The target is a bacterial phosphinothricin acetyltransferase: MARITPLNHRDAAVAKHIHTVHALAYAQEALLLNVKAFHPLDRTVEDIQSSTECYLGVLQDETLVGVVGFEPDEEPGQVLITSLVVHPEHQRKGCARALMVELFRMGAKDVFAVCTATANAPALDLYRSLGFTEYRFGTIGPEALPLVKLRRACPNPSIEGTASGRLRPPPAAPHVKR

The starting design is a 76-residue minibinder: GVTAEDFLQGDEDDARREVRRAIRHYRKSAKDPEARRELEELQRRAKDPNADVRELAEEFMRIADKYGINVHLPIA

Here is the predicted structure of the unmutated complex.
């Protein structure tokens, strides 16, 4: 049924699929937030193709229906979640949660950080249920869109000192389906 | 669009982390060799813990504007 897999975003067709889910989900979010300008909508297929982010996708019947983007943060052991979107027609079916759970399994020793709009109640409910706690508030853009930053601590920090279970930037190797 | 002030909405440590992330991200994704070189130099400046974060953010945005880089601050 649903399958989670790394995505080779440097492949133009894959980047286009990612862009489609981004565009649909962020357009829905912009309406929810009642903003005229929402800069996640400004990303192009080319921006995705050239990105140093990594992506996991959730596939339903081989159709990409959700995506999480992430990259290592400047501080070792911390990962920034850069996008988490589900196709509007496939929402409320656990896809976003499944993507995040798989990401946590891959980075079992990592701290995860994320930023979202304070008015995005579904996203905030999800992140809090996954153990994220709010640590900073701010704004972005000409409409001063209120944002909140959240962080999820490593569940067992006493195991630190090894790189095992930490996510690394891929060495530009493609992610291919087997 | 994103401005230098958008990087400066937290405490100094968080702002420095955000600016350093953006510099690293866009250096690695830049296709123009001149843009990459300028971002590499800025990245070296950003390693100094005493570097002025506002100046770093302002210089980053100037480079981005100069080379037409579409700056995106993640919202998930």
């Amino acid at each position: 049924m649903a399958r989670i897999t790394p995505l080779n975003h440097r492949d133009a067709a894959v980047a286009k699929h990612i862009h489609t889910v981004h565009a649909l989900a962020y357009a829905q979010e912009a309406l929810l937030l009642n903003v005229k300008a929402f800069h996640p909508l400004d990303r192009t297929v080319e921006d995705i193709q050239s990105s140093t982010e990594c992506y996991l996708g959730v596939l339903q019947d081989e159709t990409l229906v959700g995506v999480v983007g992430f990259e290592p943060d400047e501080e070792p052991g911390q990962v920034l979640i850069t996008s988490l979107v589900v196709h509007p027609e496939h929402q409320r079916k656990g896809c976003a949660r499944a993507l995040m759970v798989e990401l946590f399994r891959m980075g079992a020793k990592d701290v995860f950080a994320v930023c979202t709009a304070t008015a995005n109640a579904p996203a905030l409910d999800l992140y809090r249920s996954l153990g994220f706690t709010e640590y900073r508030f701010g704004t972005i853009g000409p409409e001063a869109l209120p944002l909140v930053k959240l962080r999820r601590a490593c569940p067992n920090p006493s195991i630190e000192g090894t790189a095992s279970g930490r996510l690394r930037p891929p060495p530009a190797a493609p992610h291919v389906k087997r | 669009g994103v401005t230098a002030e958008d990087f400066l909405q937290g405490d100094e440590d968080d702002a420095r982390r955000e600016v350093r992330r953006a510099i690293r991200h866009y250096r690695k994704s830049a296709k123009d060799p001149e843009a990459r070189r300028e971002l590499e130099e800025l990245q070296r400046r950003a390693k100094d813990p005493n570097a002025d974060v506002r100046e770093l953010a302002e210089e980053f945005m100037r480079i981005a504007d100069k080379y037409g880089i579409n700056v995106h601050l993640p919202i998930a």

The site includes a largely acidic patch of the target (Glu71 to Glu75), a basic pair (Arg136 and Lys149), a stretch from Phe38 to Asp47, and strands carrying Thr82, Cys115 and Ile140. The binder meets it mainly through its first helix and its C-terminal tail. Every structure and outcome here is computed, and none has been measured. Substitutions are always in the binder, and each variant is built on and compared with the best design so far.

How does Asp13Glu/His72Phe, in the first helix and the tail, compare with the start?

Prediction: It comes out ahead, and both substitutions are kept. Residue 13 has no steady contact in either form. Phe72 lies against target His39, Pro40 and Arg43, as the histidine did. A less polar ring may suit that surface better, though neither change is tested alone.

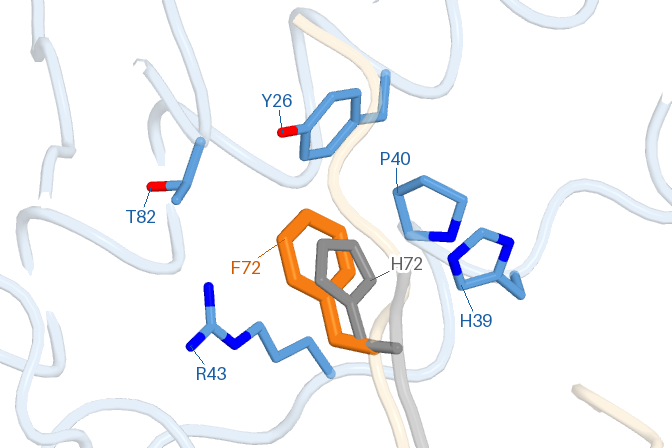
His72Phe near target His39, Pro40 and Arg43, with the old side chain gray, the new one orange and target residues blue. In every panel, a dashed line is a polar contact in that particular model; the text goes by what most predictions agree on, which may be fewer bonds.

What does Lys28Tyr/Asn70His do?

Prediction: The effect is strongly negative. Tyr28 rests on target Thr52, which lysine only grazed. His70 keeps a hydrogen bond to target Asp47 but loses asparagine's close fit against it. Elsewhere, the salt bridges from binder Asp11 to target Arg136 and from binder Arg21 to target Glu71 disappear. Either ring could be unsettling the interface.

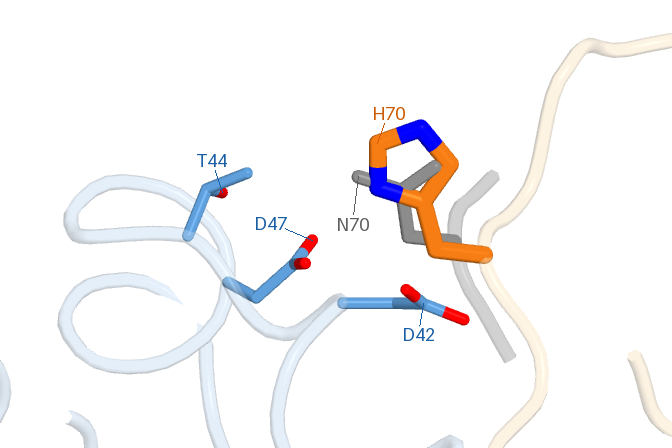
Asn70His with target Asp42, Thr44 and Asp47.

How does Asp11Gln/Arg24Asn fare?

Prediction: This variant falls behind. Gln11 gives up the salt bridge to target Arg136. Asn24 still touches target Glu74, but lacks arginine's salt bridge to it and hydrogen bond to the backbone of target Pro72. Each substitution removes a complementary charge, so both may contribute.

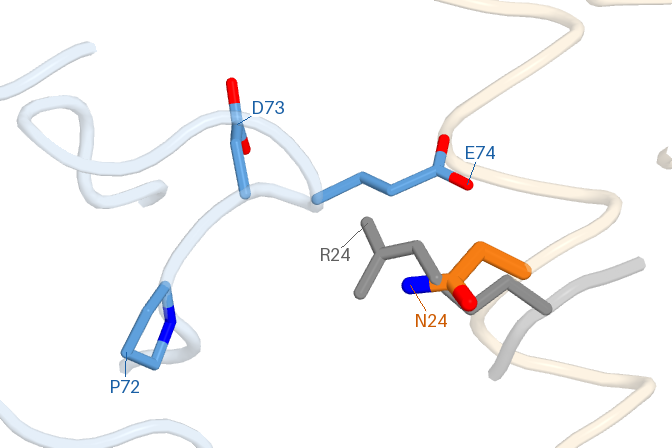
Arg24Asn beside target Pro72, Asp73 and Glu74.

What follows from His25Phe/Ile75Leu?

Prediction: The effect is sharply negative, and the binder can no longer be placed reliably. His25 hydrogen-bonded to target Thr52 and Glu71, which a phenylalanine side chain cannot do. Ile75 nestled against target Phe38, His39 and Ile140, where leucine's different branching may fit less well. Their separate costs are unknown.

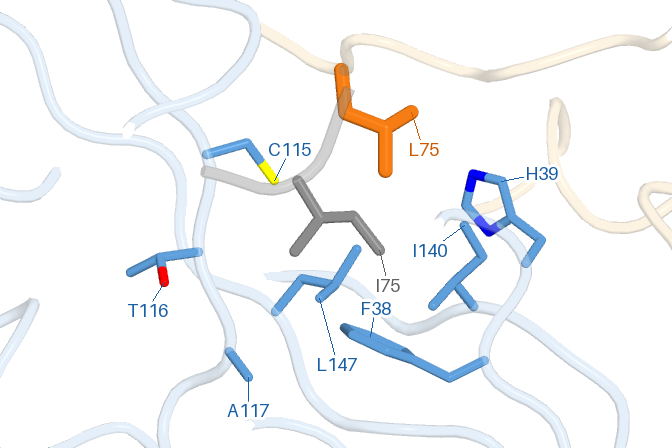
Ile75Leu, with the variant laid onto the earlier design's pose, near target Phe38, His39 and Ile140.

Where does Pro74Ser, in the tail, leave the design?

Prediction: Far behind. Proline touched target Leu80 and Thr82, while serine reaches only Thr82, and binder Phe72 slips off target Pro40. The proline ring probably supplies both a nonpolar surface and a stiff backbone that positions its neighbours.

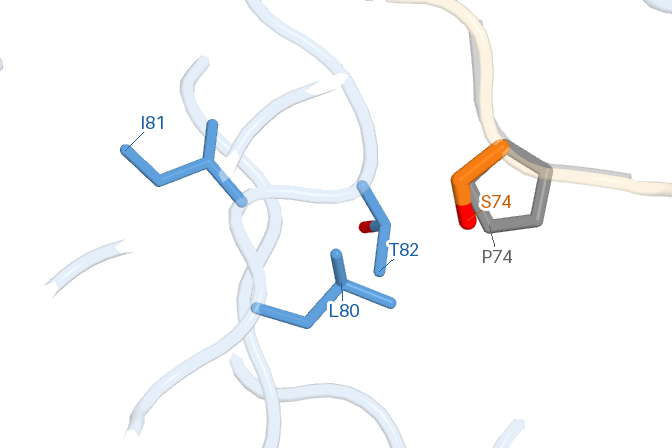
Pro74Ser with target Leu80, Ile81 and Thr82.

What is the effect of Ala76Phe, at the binder's C-terminus?

Prediction: It is strongly negative. Alanine sat against target Ser83, with its backbone hydrogen-bonded to target Cys115, Thr116 and Tyr127. Phenylalanine loses those bonds and lies instead by target Cys115, Arg136 to Gly138 and Leu147 to Lys149, while the salt bridge from binder Asp14 to target Lys149 breaks. The ring seems too large for the original niche, and its new contacts do not compensate.

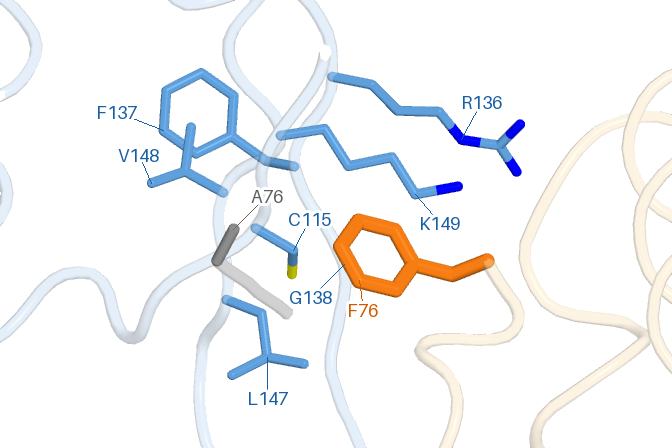
Ala76Phe, with the old binder laid onto the new pose, among target Cys115, Arg136, Phe137 and Lys149.

How does Asp14Gln/Glu18Gln, in the first helix, compare?

Prediction: It comes out far behind, with no dependable binding arrangement. Asp14 formed salt bridges with target Arg136 and Lys149, and Glu18 with target Lys149. Neutral amides cannot supply that charge pairing, though this variant cannot show which acid matters more.

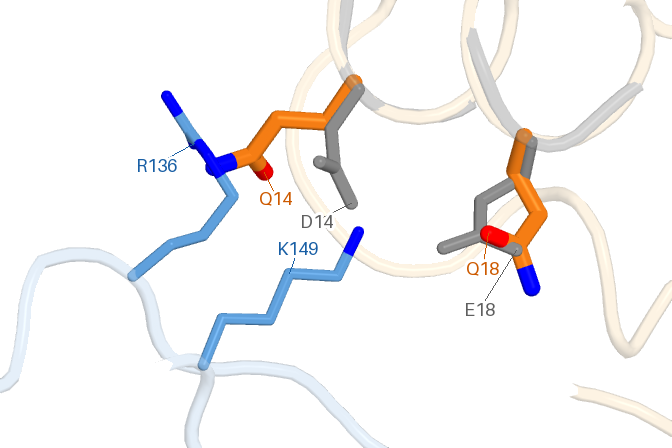
Asp14Gln/Glu18Gln, with the variant laid onto the earlier design's pose, facing target Arg136 and Lys149.

What happens with Lys28Glu/Leu73Ile?

Prediction: The effect is positive, and both substitutions carry forward. Glu28 only brushes target Thr52, as lysine did. Ile73 keeps leucine's backbone hydrogen bond to target His39 and its contact with target Ile140. These unchanged contacts do not explain the gain.

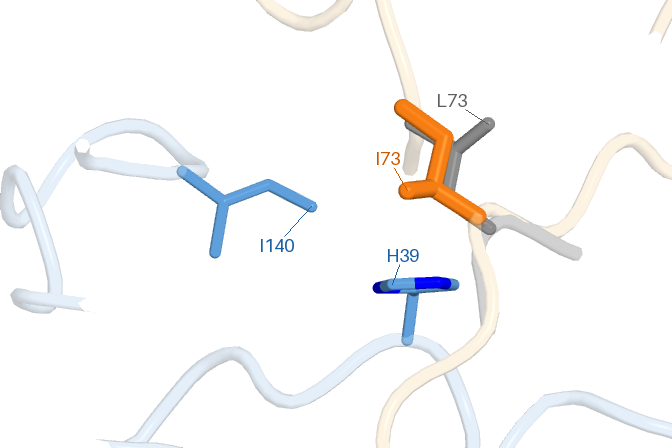
Leu73Ile with target His39 and Ile140.

How does Asp14Asn fare by itself?

Prediction: It falls far behind, and no trustworthy placement emerges. Asparagine is almost the same size as aspartate but is uncharged, so it cannot form the salt bridges to target Arg136 and Lys149. This points to the charge at position 14 as an anchor.

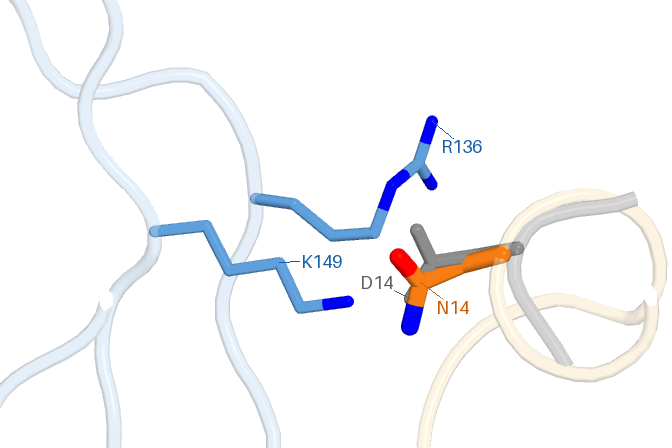
Asp14Asn, with the variant laid onto the earlier design's pose, beside target Arg136 and Lys149.

What does Arg20Asn/Ala76Leu bring?

Prediction: A large negative effect. The shorter Asn20 hardly reaches target Glu74, on which arginine rested. Leu76 keeps backbone bonds to target Cys115 and Thr116 and adds contact with target Thr82, Leu84 and Val114, but loses target Ile81 and the bond to target Tyr127. Crowding at the terminus would agree with the phenylalanine result, although Asn20 may share the cost.

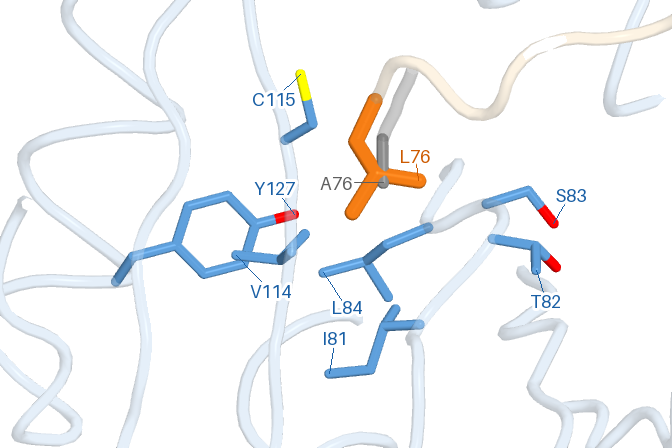
Ala76Leu among target Ser83, Leu84, Val114, Cys115 and Tyr127.

How does Arg17His/Pro74Glu turn out?

Prediction: It ends up far behind. His17 trades a salt bridge with target Glu75 for a hydrogen bond. Binder Glu74 gains a salt bridge with target Arg43, but sits near the like-charged target Glu53 and leaves target Leu80. Binder Ile75 also loses its backbone bond to target Tyr26. Losing proline may again disturb the tail, though the two substitutions are not separated.

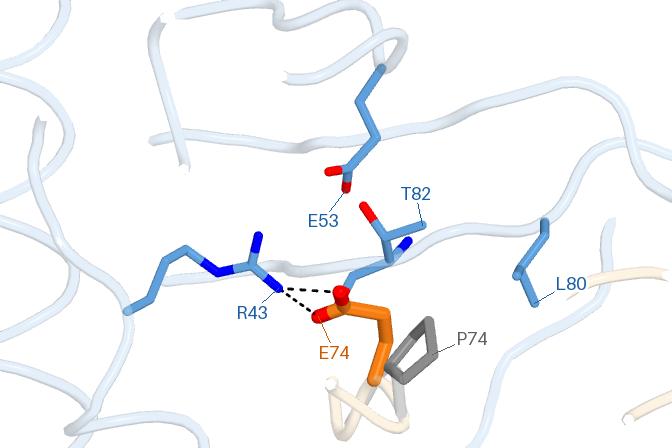
Pro74Glu with target Arg43, Glu53, Leu80 and Thr82.

What does Glu18Asn do alone?

Prediction: Its effect is positive, and it joins the best design so far. The salt bridge to target Lys149 becomes a hydrogen bond, binder Arg21 gains contact with target Leu80, and binder Phe72 leaves target His39. The reason for the gain is unclear, but charge appears dispensable here, perhaps because binder Asp14 already pairs with that lysine.

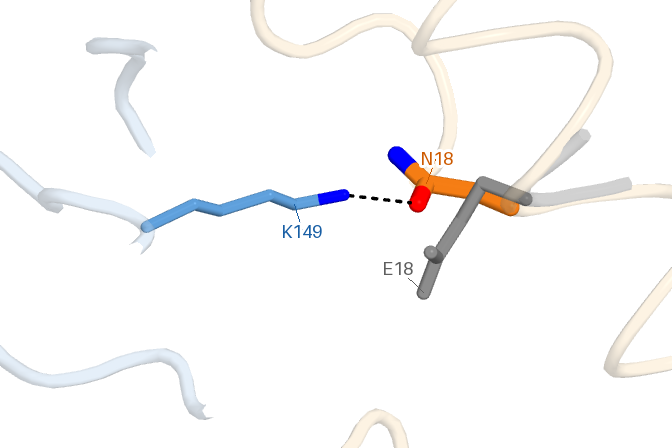
Glu18Asn beside target Lys149.

Where does Arg21Gln/Phe72Ile land?

Prediction: Far behind, with the binder's position left uncertain. Arg21 made a salt bridge with target Glu71 and lay along target Glu74 and Leu80. Phe72 covered target Pro40, Arg43 and Thr82. Glutamine lacks the charge and isoleucine the broad ring, and either loss could be responsible.

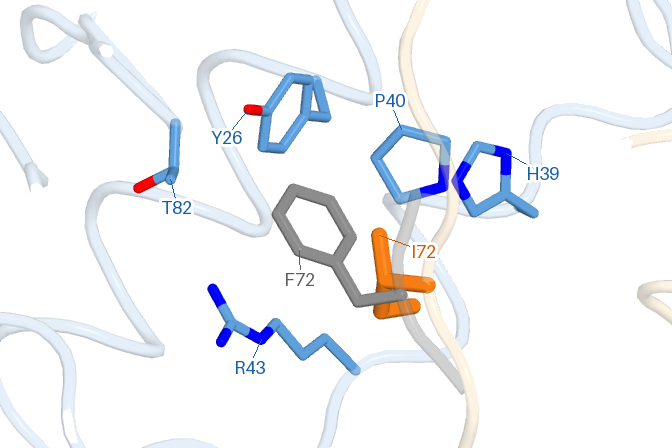
Phe72Ile, with the variant laid onto the earlier design's pose, near target Pro40, Arg43 and Thr82.

What is the result of Asp6Asn/Asp14Glu?

Prediction: The effect is strongly negative. Asn6 stays against target Ile140 but loses the hydrogen bond to the backbone of target Gly141. Glu14 keeps the salt bridges to target Arg136 and Lys149, yet the binder settles differently and its Arg21 parts from target Glu71. Glutamate's extra length may displace the helix, though Asn6 could also be the cause.

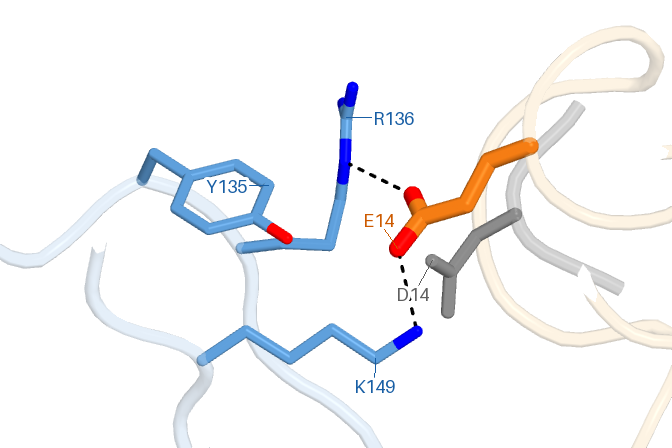
Asp14Glu with target Tyr135, Arg136 and Lys149.

How does Gln9Trp/His25Arg compare?

Prediction: It comes out behind. Gln9, in the N-terminal loop, touched target Thr139, whereas tryptophan spreads over target Cys115, Arg136 to Gly138, Leu147 and Lys149. Arg25 replaces histidine's hydrogen bond to target Glu71 with a salt bridge, while binder Arg21 loses its own bridge to that residue. The new side chains may be displacing existing contacts more than adding to them.

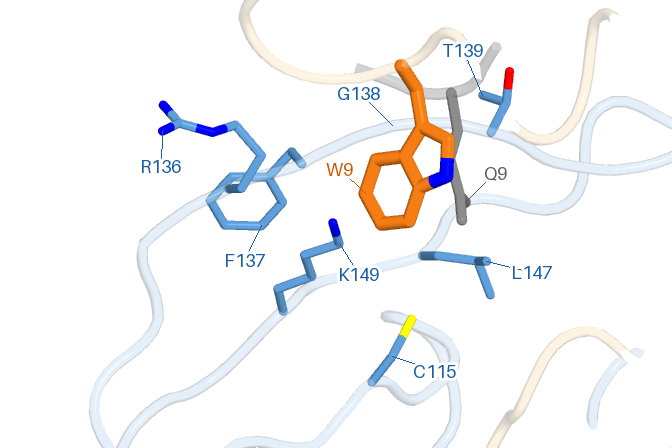
Gln9Trp near target Cys115, Arg136, Thr139, Leu147 and Lys149.

What comes of Glu28Gly/Asn70Tyr?

Prediction: A strongly negative effect. Residue 28 still only skims target Thr52, but glycine may weaken the helix. Asn70 hydrogen-bonded to target Asp47 and the backbone of target Asp42, while tyrosine engages only Asp42. Binder Phe72 leaves target Pro40, and binder Ile75 leaves target Ile140. Both rings tried at position 70 appear in losing variants, each alongside a change at 28, so the cause stays open.

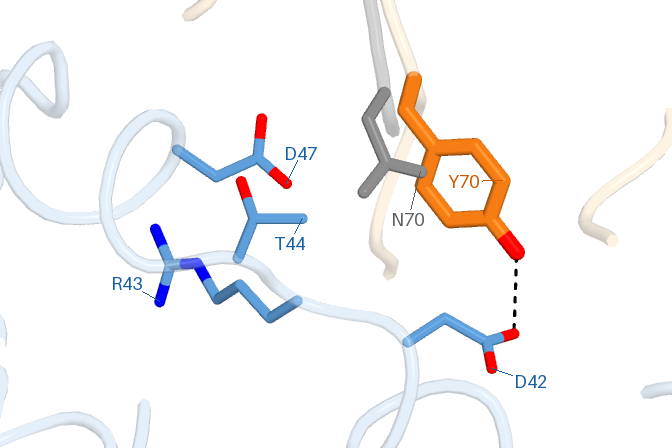
Asn70Tyr with target Asp42, Arg43, Thr44 and Asp47.

The best design overall carries Asp13Glu/Glu18Asn/Lys28Glu/His72Phe/Leu73Ile. It comes out far ahead of the start in the prediction, with a confidently modelled interface.

Its sequence is: GVTAEDFLQGDEEDARRNVRRAIRHYRESAKDPEARRELEELQRRAKDPNADVRELAEEFMRIADKYGINVFIPIA

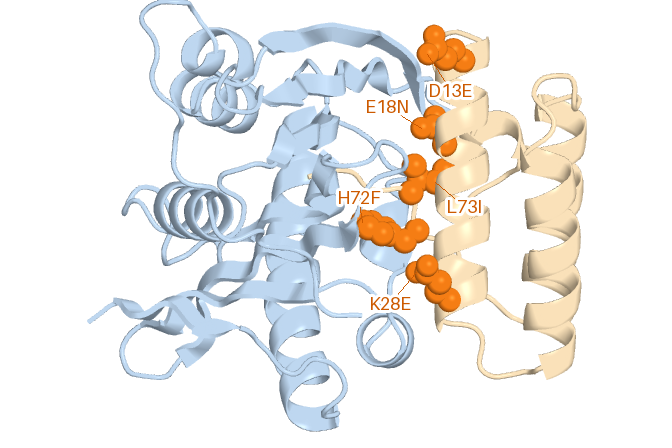
The final complex, with the target pale blue, the binder pale orange and side chains that differ from the start as orange spheres.

For this target, the predictions favor a binder that matches charges along its first helix and lays a closely fitting tail against the surface. Single substitutions give the firmest guidance: keep aspartate at binder position 14 facing target Arg136 and Lys149, proline at 74 against target Thr82, and a small alanine at 76 with its backbone bonded to target Cys115, Thr116 and Tyr127. At position 18, neutral asparagine is favored over glutamate.

Paired substitutions give more tentative support to binder arginines 17, 20, 21 and 24 along the target's acidic patch, His25 by target Glu71, Asp11 by target Arg136, Asp6 by target Gly141 and Asn70 by target Asp47. They also favor phenylalanine at 72 over target Pro40 and Arg43, and isoleucines at 73 and 75 against target Ile140. The changes to avoid are neutralizing Asp14, replacing Pro74 and enlarging Ala76. Extra contact from a bulky side chain is no assurance of better predicted binding when it costs the interactions already in place.